# Fitting a minibinder to the strands of a DUF4369 protein

The surface covered by this 89-residue minibinder belonged to a DUF4369 domain-containing protein from Bacteroidota. The target's long, isoleucine-rich N-terminal strand paired with the binder's third strand, while a neighboring patch of hydrophobic and charged side chains met the binder's first and second strands.

Target sequence: MKKIIIIAISVSIIYSCNNSDRIEKLPSGYEVFYEGGSQNRLLKDNELIIDSGLVECKFKNDYLLVSVDTTYSMNPEKINKKNLKYFIQDFKKDNTIKRISYIDLQNIIKEKSLEEIDITK

Starting binder sequence: SLEEEIRRILRENIPGIPPDAEELIAKAIARLIEEVEEANEVGKVHTRGFMLVKSNGDRWEIQVIIVQTSPDEIFVLIKIILKRRRKPQ

Predicted complex (target, then binder):
Amino acid sequence: MKKIIIIAISVSIIYSCNNSDRIEKLPSGYEVFYEGGSQNRLLKDNELIIDSGLVECKFKNDYLLVSVDTTYSMNPEKINKKNLKYFIQDFKKDNTIKRISYIDLQNIIKEKSLEEIDITK
Amino acid sequence: SLEEEIRRILRENIPGIPPDAEELIAKAIARLIEEVEEANEVGKVHTRGFMLVKSNGDRWEIQVIIVQTSPDEIFVLIKIILKRRRKPQ
Repeated sequence: MKKIIIIAISVSIIYSCNNSDRIEKLPSGYEVFYEGGSQNRLLKDNELIIDSGLVECKFKNDYLLVSVDTTYSMNPEKINKKNLKYFIQDFKKDNTIKRISYIDLQNIIKEKSLEEIDITK
Repeated sequence: SLEEEIRRILRENIPGIPPDAEELIAKAIARLIEEVEEANEVGKVHTRGFMLVKSNGDRWEIQVIIVQTSPDEIFVLIKIILKRRRKPQ
């Protein structure tokens, strides 16, 4: 079945006095943009994967571990680790990050010997 | 094709877009539109974001909003936002 596709375009310019600019590059086209507080972002191949609230993003042994705060905290390091949202990518199996529970992530960290990058602690 | 139309939109509205970024972003948007068409769920809003950082420090954000508005119609909004740093005094 064919549908009608209507495309609208909006172009705008925004000025900012404070674009924090530390960019951490990771394998497979991932980039972390450290913009401070609740403004940290994760990109892959120029796509915004985590638009805001990135807390930690660590890579080891073909695993990418990601934690995200959805409360817009100015001090994400103070947030209870049990209350963050977690994602994982096993680069041998997946092309993108997938949601995972706090407990299941802890189990995988032990199972795959990823304690060096344990973002649950 | 839908991908080629989106590439033209990106090229016309983002001066100096790198060819590899143009291709990757256009493919991703076209794929998302196709997924929305296949899902066939009226009223469900889908969003996707992209960002390019130019060597001069300019950041181009592309925000894509897609919703099937009726059984036969899909609406796509492509927002292109140039974020420029104001020089410190």

Every structure and binding effect described here was computed, not measured. Each trial made replacements in the running best, initially the starting binder, and was compared with it.

## The first strand and its neighbors

Trial 1 combined G49→Y + M51→Q + I80→A. Binder G49 had made a backbone hydrogen bond with target L48, M51 had rested on target F33 and L43 while bonding to N46, and I80 had paired with the backbone of target S10 and S12. In the prediction, the combination probably impaired binding, and it was dropped. The variant could not be placed reliably on the target. Loss of hydrophobic packing was a plausible cause, but no single replacement could be blamed.

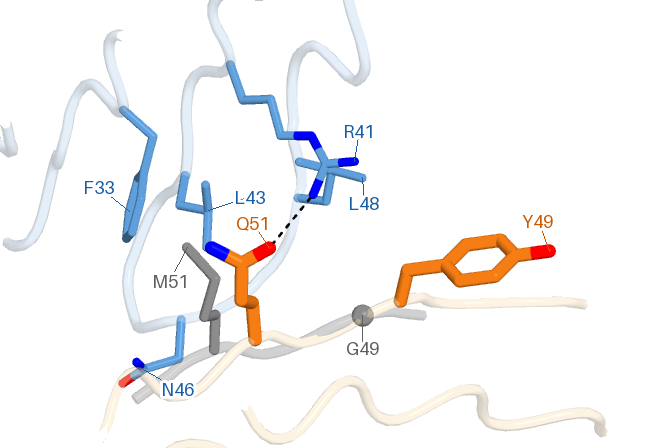
Binder M51→Q and G49→Y, with old side chains in gray, new ones in orange, and target F33, R41, L43, N46 and L48 in blue. Only one of the repeated predictions is pictured each time, with dashes for its possible hydrogen bonds; the discussion ignores those that don't recur across predictions.

Trial 2 made R48→K, where the binder's arginine had lain against target E47 in a salt bridge. Once it was introduced, the predicted interaction persisted essentially unaltered, and R48 stayed. Lysine kept both the packing and the bridge, suggesting that either long, positive side chain could serve.

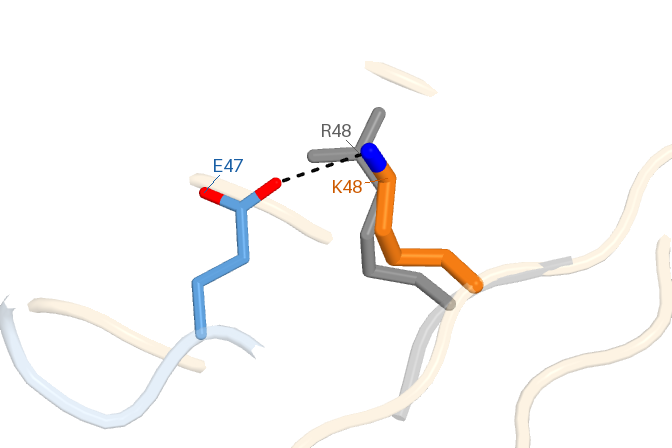
Binder R48→K beside target E47.

Trial 3 made G49→R, at a binder position that had met target L48 only through the backbone. The predicted affinity class improved, and the variant became the running best. Arginine kept the backbone bond, leaned on target L48 and formed a salt bridge with target D51. It likely helped by offering a hydrocarbon stem to the leucine and a positive tip to the aspartate, neither of which glycine could supply.

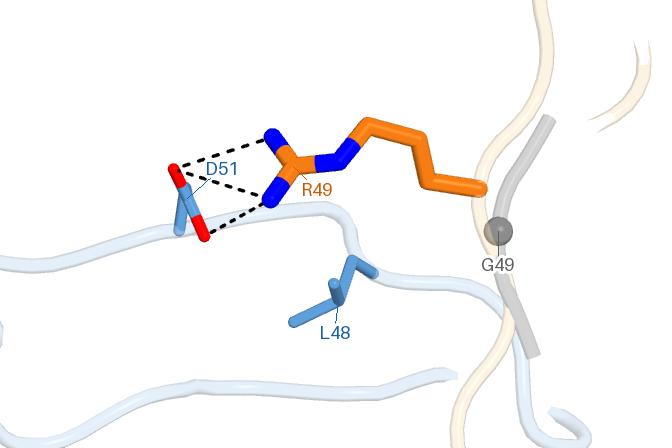
Binder G49→R with target L48 and D51.

Trial 4 combined F50→Y + L52→Y + R85→Y. Binder F50 had lain against target N46 and E47, L52 had grazed target N46, and R85 had touched target N19. Modelled engagement of the target waned, and the variant was set aside. Binder Y50 and Y52 reproduced the old contacts, while Y85 spread across target C17, N18 and N19. Binder L24 lost touch with target D45, but the contacts gave no clear explanation.

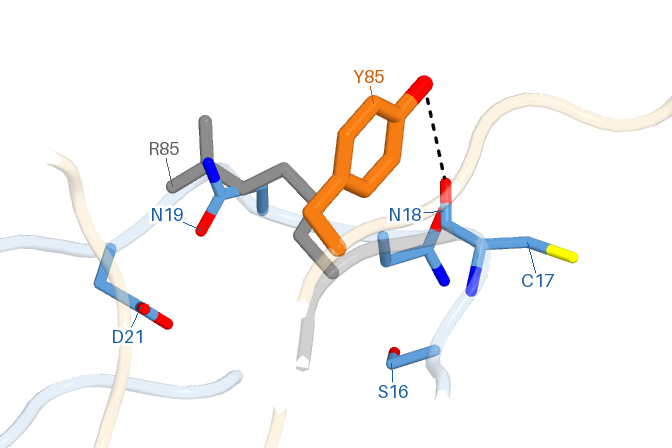
Binder R85→Y near target S16, C17, N18, N19 and D21.

Trial 5 paired R48→Y + M51→P. Binder R48 had bridged to target E47, while M51 had nestled against target F33, R41 and L48 and paired with the backbone of N46. Computationally, this binder bound far less favorably than the running best and was discarded. Binder Y48 now met target Y72, and P51 met target D51. Proline lacks the amide hydrogen used in strand pairing, so it may have disrupted this edge, although the salt bridge vanished too.

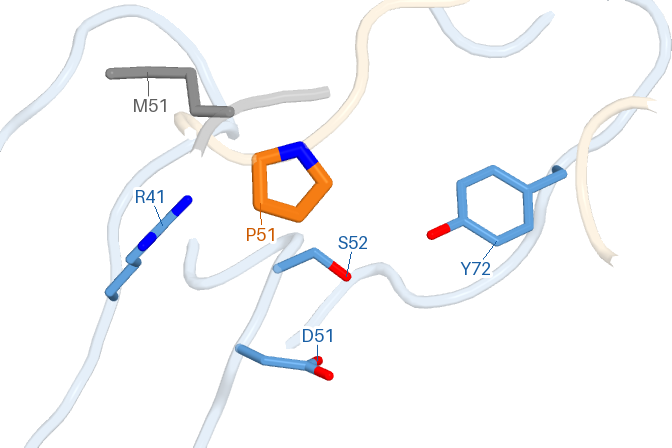
Binder M51→P with target R41, D51, S52 and Y72, the old binder laid onto the new pose.

Trial 6 made M51→E alone, replacing the same binder methionine beside target F33, R41 and L48. By the prediction, this probably impaired binding severely, so M51 stayed. No dependable arrangement of the complex emerged. A carboxylate was likely costly to bury against phenylalanine and leucine, even with an arginine nearby.

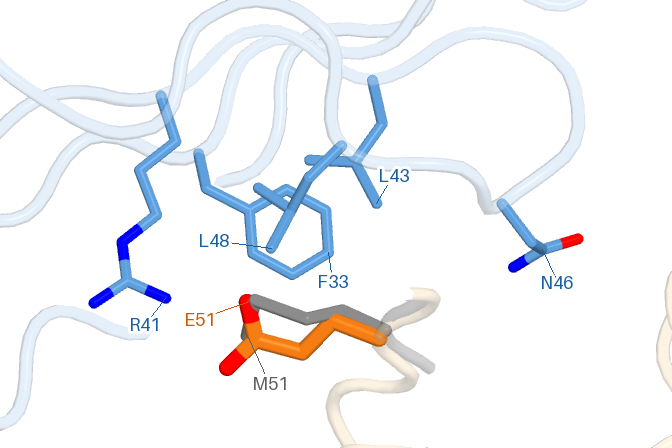
Binder M51→E laid onto the earlier design's pose, with target F33, R41, L43, N46 and L48.

## The second strand, second helix and adjoining sheet

Trial 7 paired E61→N + I80→V. Binder E61 had only brushed target R41 and L48, and I80 had made backbone bonds with target S10 and S12. Once the pair was introduced, the predicted interaction weakened, and neither replacement was kept. Binder N61 found no lasting partner, whereas V80 retained the backbone bonds and touched target I9 and V11. Removing a negative charge near target R41 might have mattered, but that effect was not isolated.

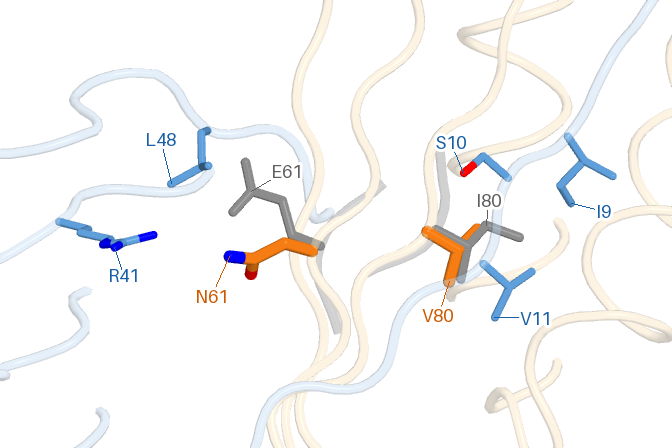
Binder I80→V and E61→N with target I9, S10, V11, R41 and L48.

Trial 8 made D20→E in the binder's second helix, where aspartate had no stable contact with the target. The expected affinity class was about the same, and D20 stayed. Glutamate found no partner either, as seemed reasonable for a small extension that preserved the charge away from the interface.

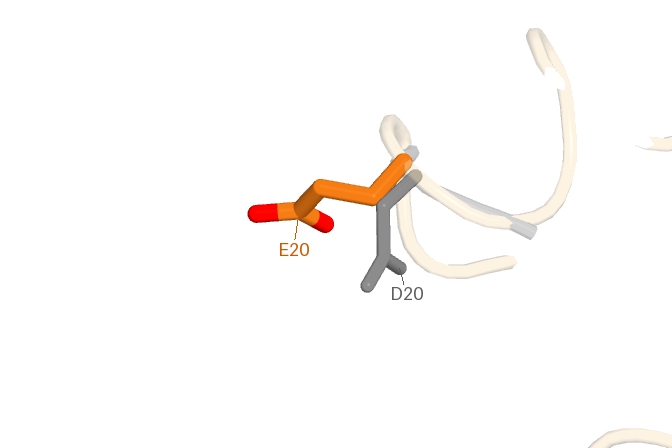
Binder D20→E, with no target residue near enough to be drawn.

Trial 9 combined L24→K + E38→K + R59→H. Binder L24 had rested against target D45, and E38 had lacked a steady partner. Binder R59 had bridged to target E35 and hydrogen-bonded to the backbone of target S20. Predicted engagement intensified, and all three replacements entered the running best. Binder K24 added a salt bridge with target D45, K38 remained out of contact, and H59 settled against target N19 and F33. Lysine plausibly suited the acidic neighbor better than leucine had, although the gain belonged to the set as a whole.

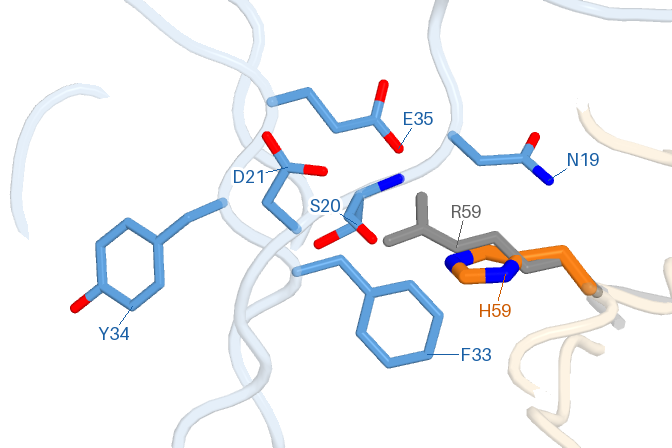
Binder R59→H among target N19, S20, D21, F33, Y34 and E35.

## Charged positions across the sheet

Trial 10 paired L32→A + K83→E. Binder L32 had made no sustained target contact, while K83 had bonded through its backbone to target N19 and sat near the like charge of target R41. Computationally, the variant bound favorably compared with the running best and took its place. Binder A32 stayed clear of the target, and E83 touched and hydrogen-bonded to target S16. Elsewhere, binder R85 gained a salt bridge with target E35, while hydrogen bonds from binder E37 and N40 to target K3 were lost. Relief of charge repulsion was one possible reason, but this trial could not separate the replacements.

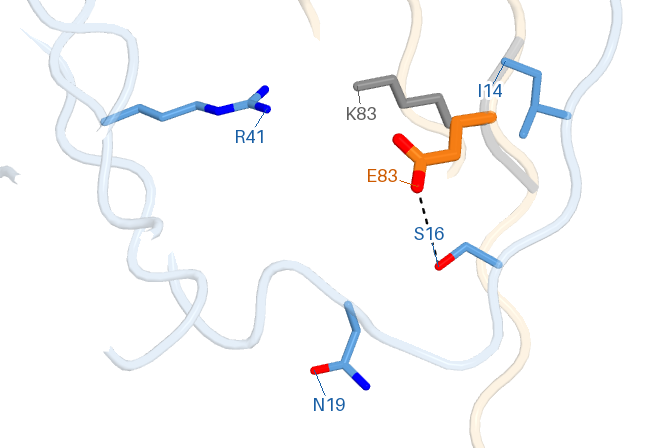
Binder K83→E with target I14, S16, N19 and R41.

Trial 11 paired R49→A + L52→V. Binder R49 had held target L48 and D51, despite lying near target R41, and L52 had skimmed target N46. Together the replacements were predicted to impair binding greatly, and they were dropped. The binder shifted on the target, with A49 pairing with target M74 and V52 just reaching target Y72. The shift suggested that arginine had helped locate the strand, although valine could have contributed.

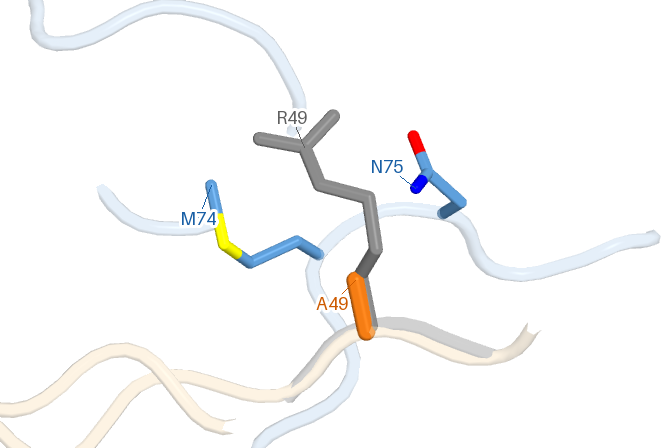
Binder R49→A with target M74 and N75, the old binder laid onto the new pose.

Trial 12 restored starting residues through R49→G + H59→R + E83→K. Binder R49 had engaged target L48 and D51, H59 had by then only grazed target E35, and E83 had bonded to target S16. Once these were introduced, the modelled interaction weakened sharply, and the running best stood. Binder G49 kept only its backbone bond, R59 bridged to target E35 and touched F33, and K83 again approached target R41. Binder K24 also lost its packing against target D45. Given trial 3, losing R49 likely explained part of the decline.

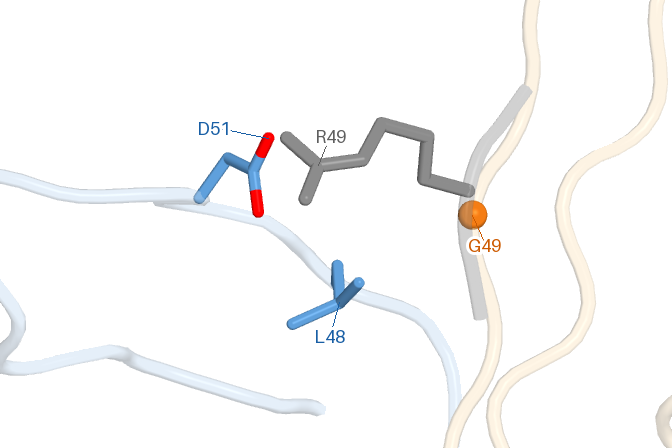
Binder R49→G with target L48 and D51.

Trial 13 made E83→K alone, removing the binder glutamate that had bonded to target S16. The predicted affinity class was essentially unaltered, and E83 stayed. Lysine sat near target R41, and binder R85 lost its bridge to target E35, while binder E37 regained a hydrogen bond to the backbone of target K3. The charge at binder position 83 therefore seemed to matter little. This pointed toward L32→A in trial 10, for reasons the contacts did not reveal.

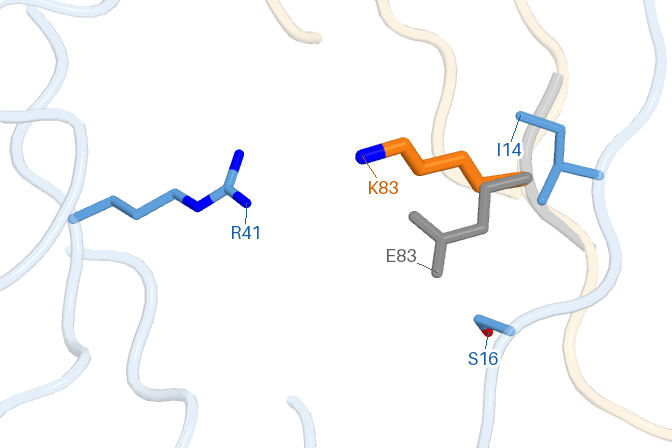
Binder E83→K with target I14, S16 and R41.

## Along the target's N-terminal strand

Trial 14 paired I25→L + L77→M. Binder I25 had rested on target N46, and L77 on target A8. Computed engagement waned steeply, and the pair was discarded. Both new side chains kept the same partners, so the contacts did not account for the loss.

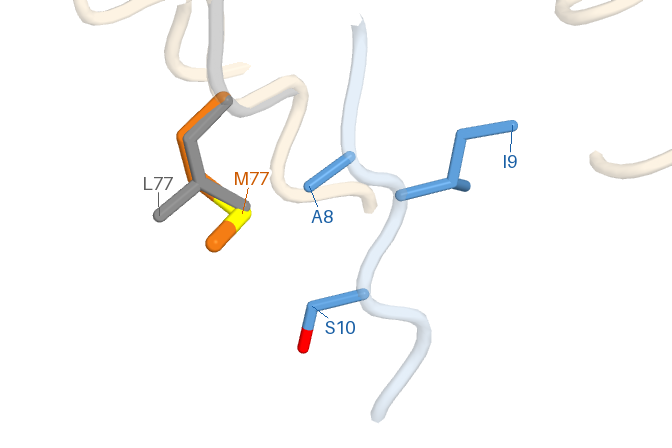
Binder L77→M beside target A8, I9 and S10.

Trial 15 combined K24→Y + K79→H + R85→S. Binder K24 and R85 had formed salt bridges with target D45 and E35, respectively, and K79 had brushed target S10. Computationally, this binder bound much less favorably than the running best and was not kept. Binder H79 gained a hydrogen bond to target S12, but Y24 merely lay against target D45, and S85 scarcely reached target S16 and N18. Binder R86 also lost its backbone pairing with target S16. The missing bridges and a loosened strand end may have acted together.

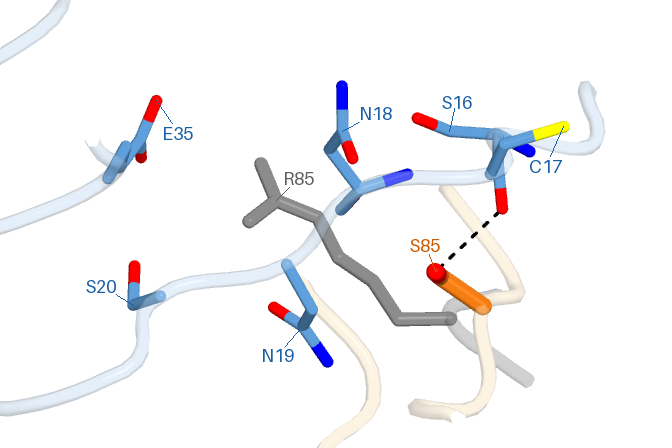
Binder R85→S near target S16, C17, N18, N19, S20 and E35.

Trial 16 combined E5→V + R85→Q + R86→M. Binder E5 had grazed target I7, R85 had bridged to target E35, and R86 had rested on target Y15 while pairing with S16. In the prediction, the set probably impaired binding severely, and it was dropped. Binder V5 remained marginal, Q85 lost the bridge, and M86 kept the backbone pairing while touching target Y15, S16 and C17. Removing positive charge here may have hurt, yet the same bridge had vanished harmlessly in trial 13, so its loss alone was an unlikely explanation.

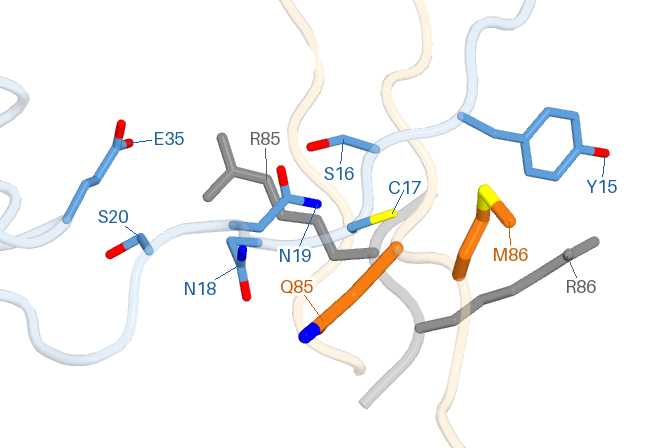
Binder R85→Q and R86→M with target Y15 through S20 and E35.

## The whole interface

The overall best came from trial 10 and carried L24→K + L32→A + E38→K + G49→R + R59→H + K83→E. It was predicted to bind far better than the starting design, with a confidently modelled interface.

Final binder sequence: SLEEEIRRILRENIPGIPPDAEEKIAKAIARAIEEVEKANEVGKVHTRRFMLVKSNGDHWEIQVIIVQTSPDEIFVLIKIILERRRKPQ

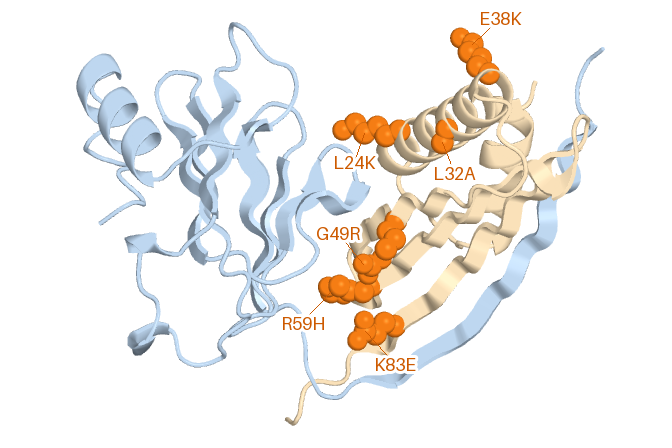
The final complex, with the target in pale blue, the binder in pale orange and side chains that differ from the start as orange spheres.

The predictions favored a binder whose backbone, from D72 to R86, paired along target I4 to S16, with mostly hydrophobic side chains covering that strand. On the binder's first strand, they favored a positive residue at 48 facing target E47, arginine at 49 reaching target L48 and D51, and hydrophobic methionine at 51 against target F33. Positions 49 and 51 had the clearest support, from single replacements. Lysine at binder position 24, facing target D45, and arginines at 85 and 86 were supported only by combined changes, while position 83 tolerated either charge.

The predictions disfavored glutamate at binder position 51, along with combinations that put proline there, removed R49 or replaced R85. Even conservative hydrophobic replacements at 25 and 77 were jointly costly, and added contacts were no guarantee of better predicted binding.